Nanobody variants against a betaproteobacterial RNA-binding protein

Target sequence: MSGVRIDKWLWAARFFKTRSLATDAVSGGKARLNGAPTKPARDVKPGDRLDIFNGETRWQVIVLGLSEKRGPASEARQLYEETPDSIAAREAEQMRRKCTNEPAAEIHGRPTKRDRRRLGQVGRQ

Starting nanobody sequence: QVQLVETGGGLVQPGGSLRLSCTASGFTSDAAIENWVRQAPGKGLEWLSLISVRRGHTSYADSVKGRFTISRDNAKNTLYLQMNSLQPDDTAVYFCARLDPNYPNFGPLNFDHWGQGTQVTVSS

The site on this RNA-binding protein spanned strand residues R49, I62, Y80 and E81, loop residues P46, L64 and T83, and helical residues Q78, P84 and D85. The nanobody's CDR2 lay over L64 and reached E81, while CDR3 touched R49, I62 and T83 through D85. All structures and outcomes here were computed rather than measured, and may not reflect real binding. Numbering is sequential along each chain, with no antibody scheme applied. Every change was made to the binder, starting from the baseline, meaning the best design so far.

1. With G107->T in place, predicted binding fell. This CDR3 glycine had only grazed target N34 and D48, and with threonine the binder could not be placed reliably. A branched side chain may have lacked room or restricted the loop's backbone.

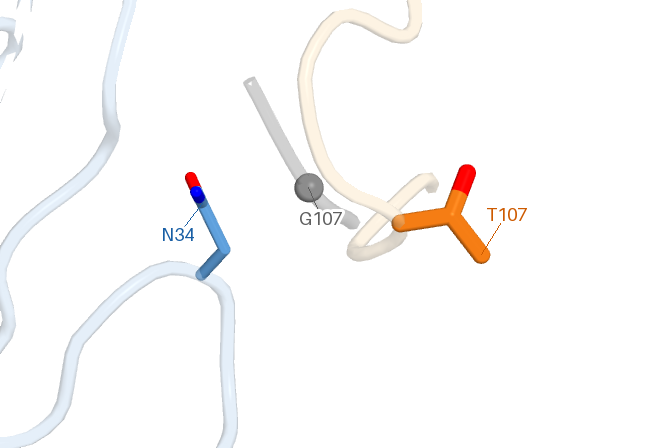
G107->T overlaid on the earlier pose near target N34, with the old residue gray, the new one orange and the target blue. Each close-up shows one of several predicted models, with close polar atoms joined by dashes; only those that persist from model to model count as bonds in the text.

2. The S59->D + N105->G variant was expected to leave the binder less able to bind. In CDR2, S59 had hydrogen-bonded to the backbone of target L64, while N105 in CDR3 had brushed target N34 and R49. No convincing complex emerged. A carboxylate may be unwelcome beside L64, though glycine could also have loosened CDR3.

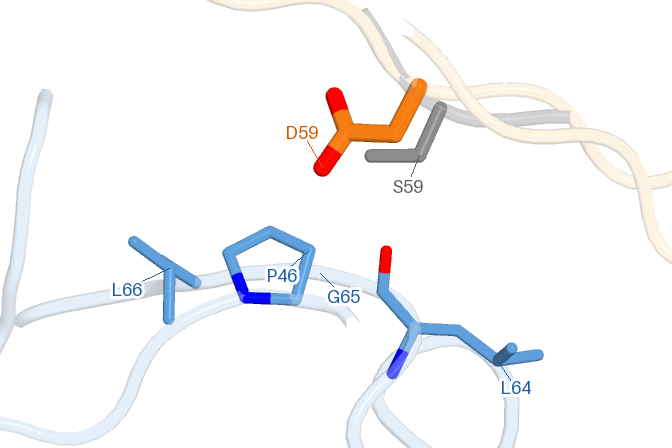
S59->D beside target P46, L64, G65 and L66.

3. As for H57->T + Y103->S, the binder was predicted to hold the target far more tightly, and this became the baseline. In CDR2, H57 had rested on target L64 and Q78 and bonded to the Q78 backbone. Threonine kept the L64 contact and hydrogen-bonded to the Q78 side chain. Position 103 in CDR3 retained its backbone hydrogen bond to target R49. Binder R55 and N102 gained hydrogen bonds to the target's R77 backbone and D85, respectively, while binder P101 left target I62. Smaller side chains may have let both loops settle, but neither change was tested alone.

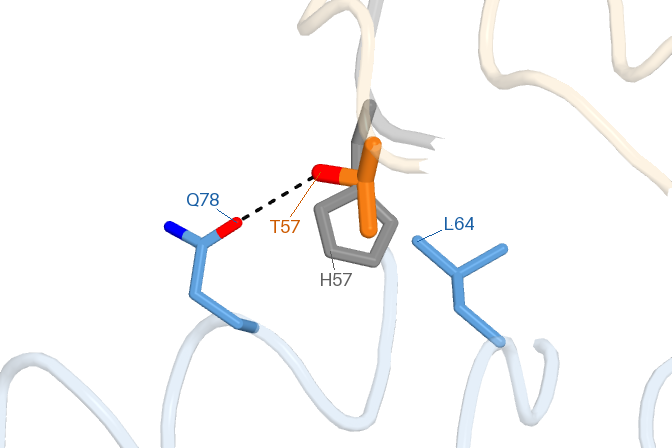
H57->T with target L64 and Q78.

4. For N102->K + F106->L, modelled binding was about on par with the baseline, which was kept. Both positions lay in CDR3. N102 had packed against target P84 and D85 and hydrogen-bonded to D85, whereas lysine merely skimmed these and R49. Leucine kept the phenylalanine's contacts with target N34 and R49 but lost G35. The contacts did not explain why these losses cost so little.

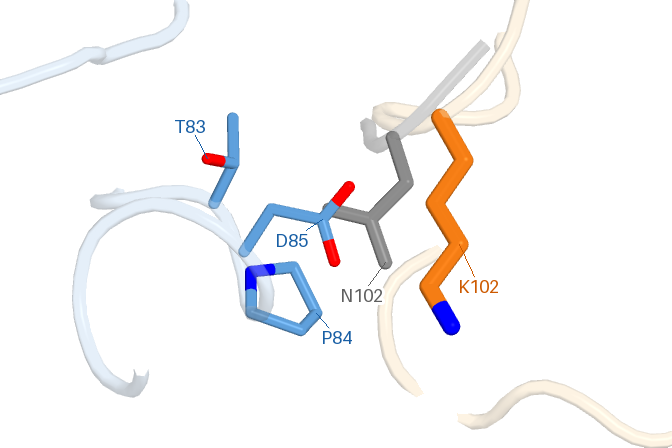
N102->K near target T83, P84 and D85.

5. Carrying I33->Q + L99->I, the binder was computed to underperform the baseline badly. I33 in CDR1 had lain against target I62 and L64, and L99 in CDR3 against I62. The variant found no dependable placement. Putting a polar amide on that hydrophobic patch was a plausible cause, although altered branching at 99 may have contributed.

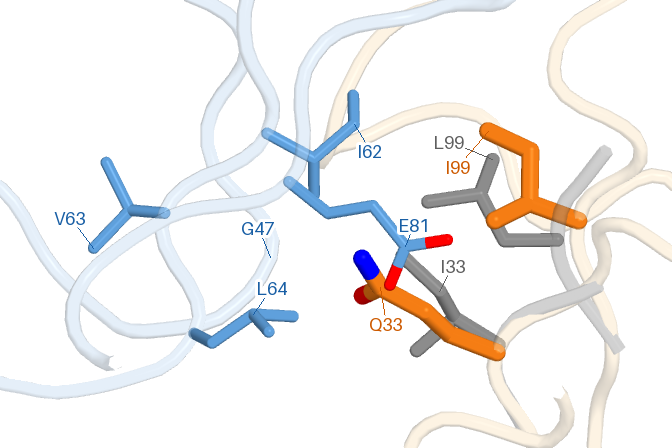
I33->Q + L99->I overlaid on the earlier pose around target G47, I62, L64 and E81.

6. Variant T57->F showed a loss in predicted affinity. The ring touched target L64, G65 and Q78, but threonine's hydrogen bond to Q78 was gone. Together with the histidine result, this suggested that a small polar side chain suited the spot better than a ring.

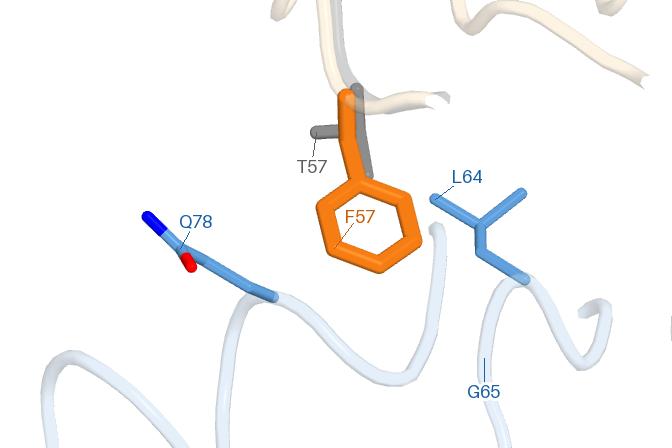
T57->F against target L64, G65 and Q78.

7. With I33->Q + S103->V in place, expected binding fell sharply, and the binder's position became uncertain. Glutamine again replaced the isoleucine covering target I62 and L64. S103 had bonded to target R49 through its backbone, which valine could in principle also do, so suspicion fell mainly on position 33.

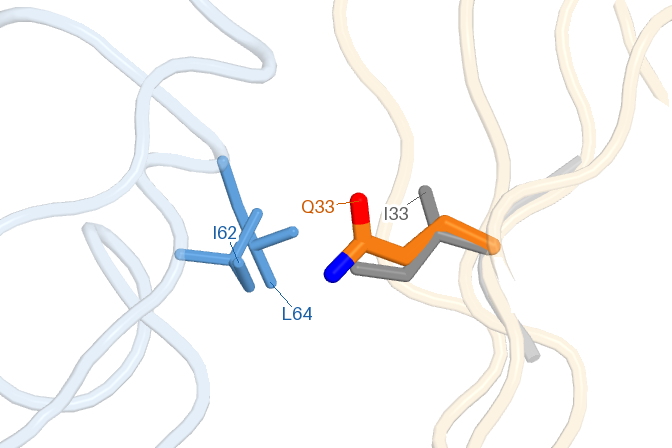
I33->Q superimposed on the earlier pose beside target I62 and L64.

8. The L99->D + N105->G variant was predicted to leave the binder much less able to bind. L99 had contacted target I62, whereas N105 had no consistent partner in this baseline. No reliable arrangement was found. Burying a charge against I62 would probably be costly, but N105->G had also appeared in variant 2 and could not be cleared.

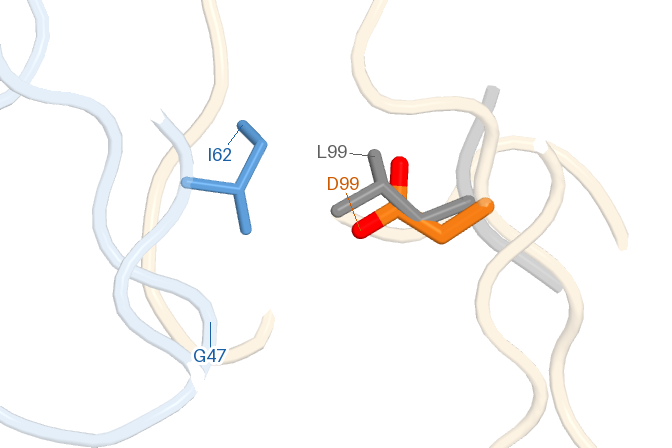
L99->D overlaid on the earlier pose near target G47 and I62.

9. As for I33->Y + F106->Y, the modelled hold on the target was far looser, with no well-defined complex. I33 had covered target I62 and L64, and F106 had lain against target N34, G35 and R49. Either the added bulk at 33 or the hydroxyl at 106 may have been hard to accommodate.

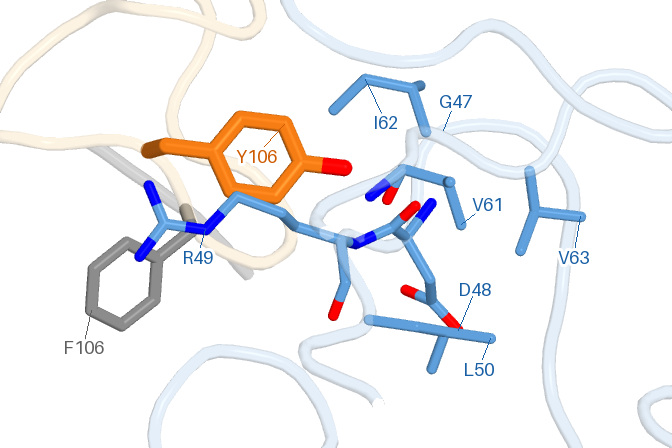
F106->Y superimposed on the earlier pose by target G47, D48, R49 and I62.

10. For R54->K + N102->W, computed binding was much weaker than the baseline's. R54 in CDR2 had formed a salt bridge with target E81, and N102 had hydrogen-bonded to target D85. The variant had no trustworthy placement. Lysine at 54 kept the charge but perhaps lacked the reach, and tryptophan may have crowded target P84 and D85.

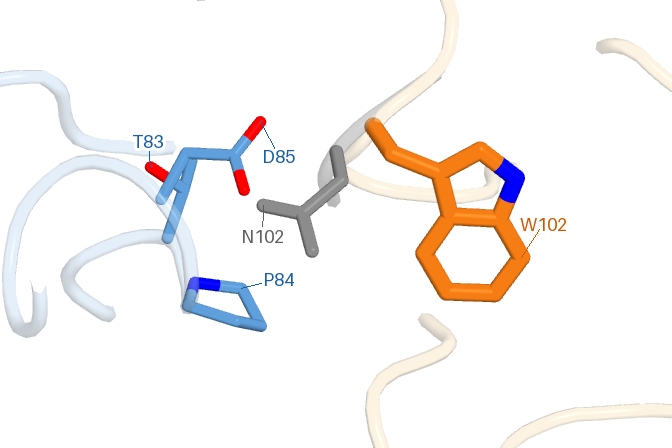
N102->W beside target T83, P84 and D85.

11. Given A31->P + S59->D, the binder was predicted to fall far short of the baseline, and its docking was unresolved. A31 in CDR1 had touched target P84, and S59 had bonded to the target's L64 backbone. Aspartate at 59 again accompanied a loss, though proline could have distorted CDR1 as well.

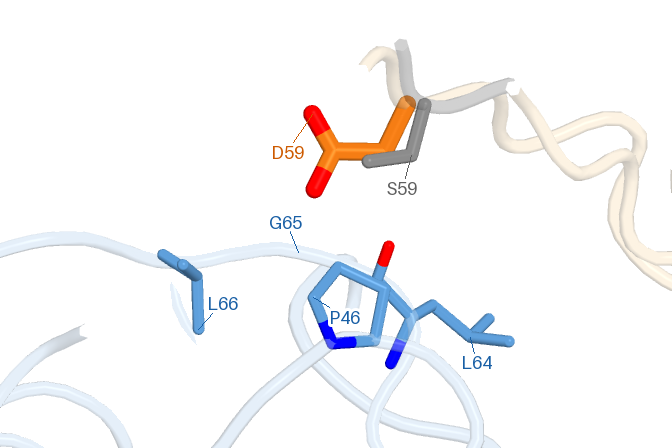
S59->D among target P46, L64, G65 and L66.

12. Variant P101->N + P104->D brought a large loss in expected affinity. P101 had rested on target T83 and P84. Asparagine kept T83 and hydrogen-bonded to target R49 and E81, but binder R54 lost its salt bridge to E81. P104 had grazed R49, and aspartate found no lasting partner. Removing both prolines may have cost CDR3 more in rigidity than the new bonds repaid.

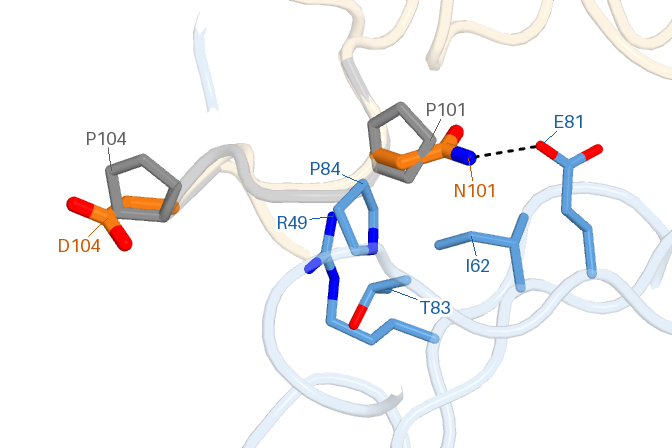
P101->N + P104->D with target R49, E81, T83 and P84.

13. With S59->Y in place, predicted binding rose, and this became the baseline. Serine's hydrogen bond to the target L64 backbone gave way to ring packing across P46, L64, G65 and L66. In CDR3, G107 gained a backbone-to-backbone hydrogen bond with target G47, and P108 met target K45. The broad ring probably suited this largely nonpolar loop surface.

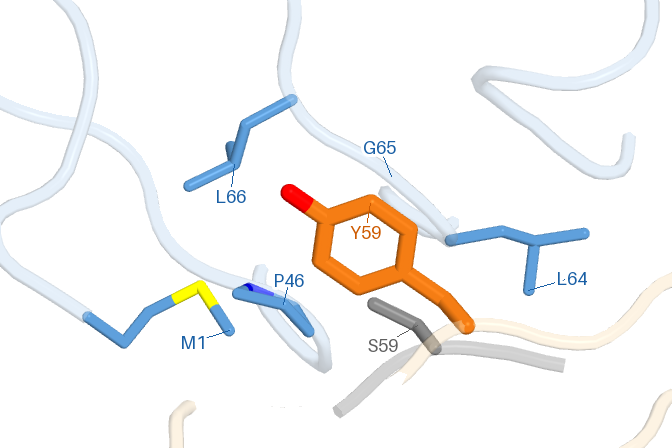
S59->Y with target P46, L64, G65 and L66.

14. The Y59->L variant was expected to leave the binder far less able to bind. Of the tyrosine's target partners, leucine kept only L64. Binder W47 also lost target P46 and binder T57 lost L64, although binder I33 gained target E81. Hydrophobicity alone seemed insufficient without the ring's breadth.

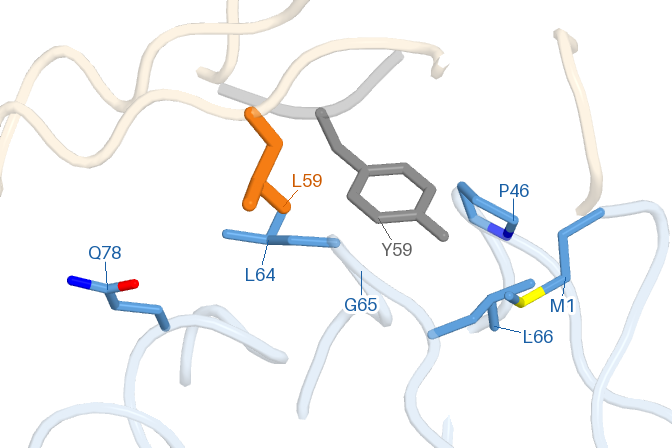
Y59->L near target P46, L64, G65 and L66.

15. As for I33->Y + T57->L, the binder was computed to bind far more loosely, with no credible placement. I33 had contacted target I62 and L64, and T57 target L64 and Q78. Both replacements added bulk around L64, so crowding by either was plausible.

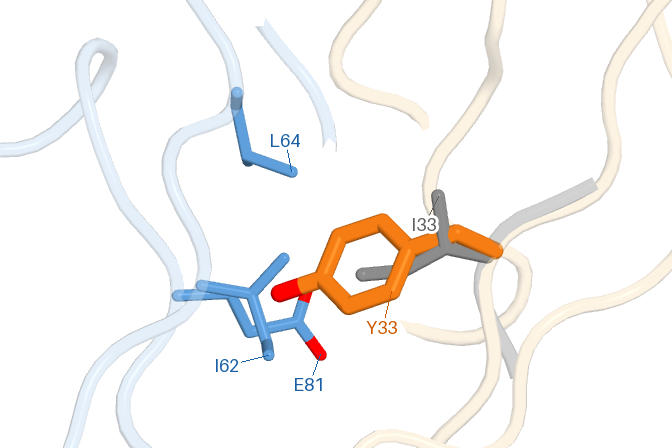
I33->Y overlaid on the earlier pose near target I62, L64 and E81.

16. For I33->R + L50->F, predicted binding was far weaker than the baseline's. Like I33, L50 in CDR2 had leaned on target L64. The complex was left ill-defined, perhaps because this hydrophobic patch could not take a charge, a larger ring, or both.

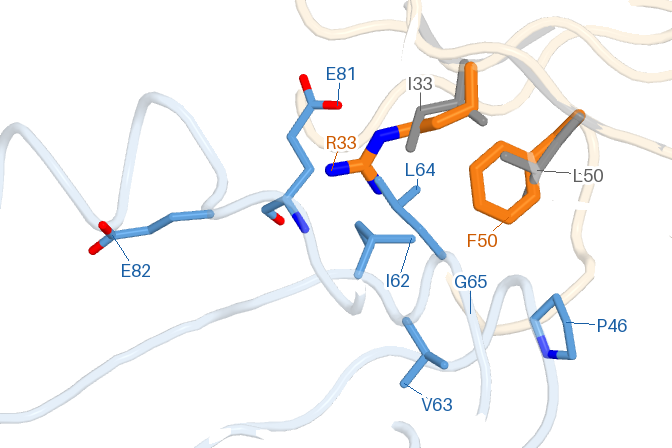
I33->R + L50->F superimposed on the earlier pose around target P46, I62, L64 and E81.

17. Carrying R55->Y, the binder was modelled as greatly underperforming the baseline. This CDR2 arginine had hydrogen-bonded to the backbone of target R77 and Y80. Tyrosine instead lay against target L64, G65 and Q78, with the binder docked differently. The arginine's long reach and hydrogen-bond donors probably helped fix the orientation.

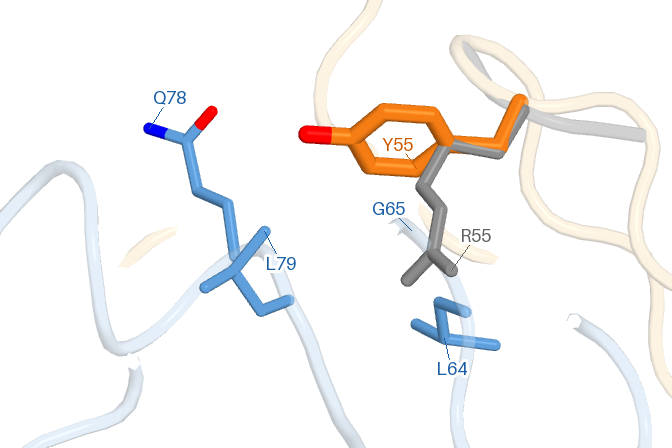
R55->Y near target L64, G65, Q78 and L79, with the old binder overlaid on the new pose.

18. Variant F106->L gave a loss in computed affinity. Phenylalanine had packed against target N34 and R49, whereas leucine made no persistent contact. Binder T57, G107 and P108 lost their contacts with target Q78, G47 and K45, respectively. New contacts from binder R55, L99 and P101 to target E81, G47 and R49 apparently did not compensate. The same change had been tolerated in variant 4, so its cost may have depended on the residues at 59 or 102.

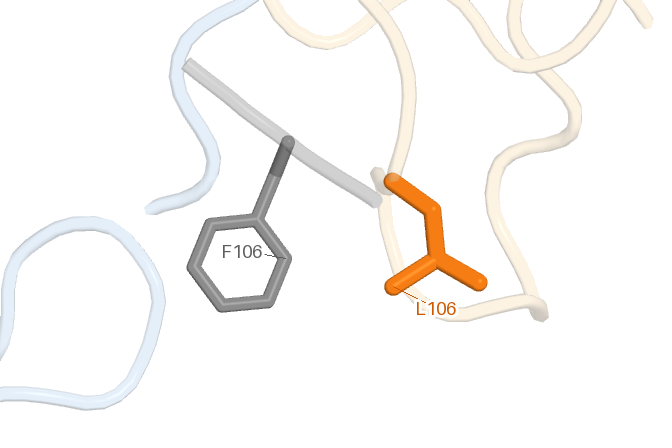
F106->L with the old binder overlaid on the new pose and no target residue close enough to draw.

The best design overall was variant 13, which carried H57->T + S59->Y + Y103->S and was predicted to bind far better than the start.

Final sequence: QVQLVETGGGLVQPGGSLRLSCTASGFTSDAAIENWVRQAPGKGLEWLSLISVRRGTTYYADSVKGRFTISRDNAKNTLYLQMNSLQPDDTAVYFCARLDPNSPNFGPLNFDHWGQGTQVTVSS

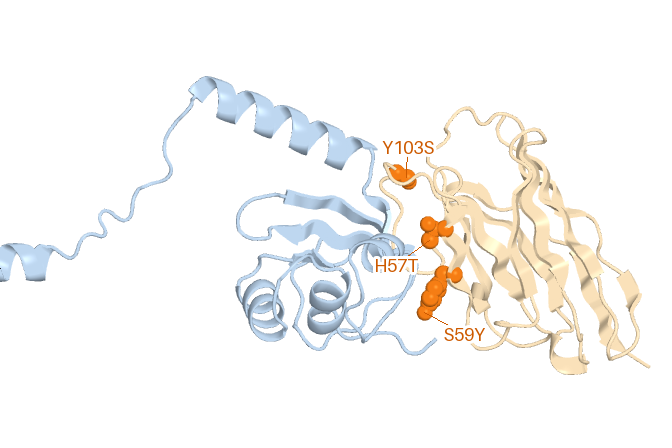
The final complex, with the target pale blue, the binder pale orange and side chains differing from the start as orange spheres.

The predictions favored a binder that covered target P46, I62 and L64 with well-fitted nonpolar groups: I33, W47, L50 and tyrosine at 59, which outdid both serine and leucine. Around that patch, the preferred design had R55 bonding to the target's R77 and Y80 backbone, S52 bonding to target E81, and small hydroxyl residues at 57 and 103, introduced together. Its CDR3 set P101 against target T83 and P84, F106 against target N34 and R49, and G107 against target G47. Binder N102 bonded to target D85, though one variant tolerated lysine there.

The predictions argued directly against phenylalanine at binder position 57, tyrosine at 55, threonine at 107, leucine at 59 and, alongside Y59, leucine at 106. On the weaker evidence of paired changes, they also disfavored polar or bulky residues at 33, aspartate at 59 or 99, and removal of the prolines at 101 and 104.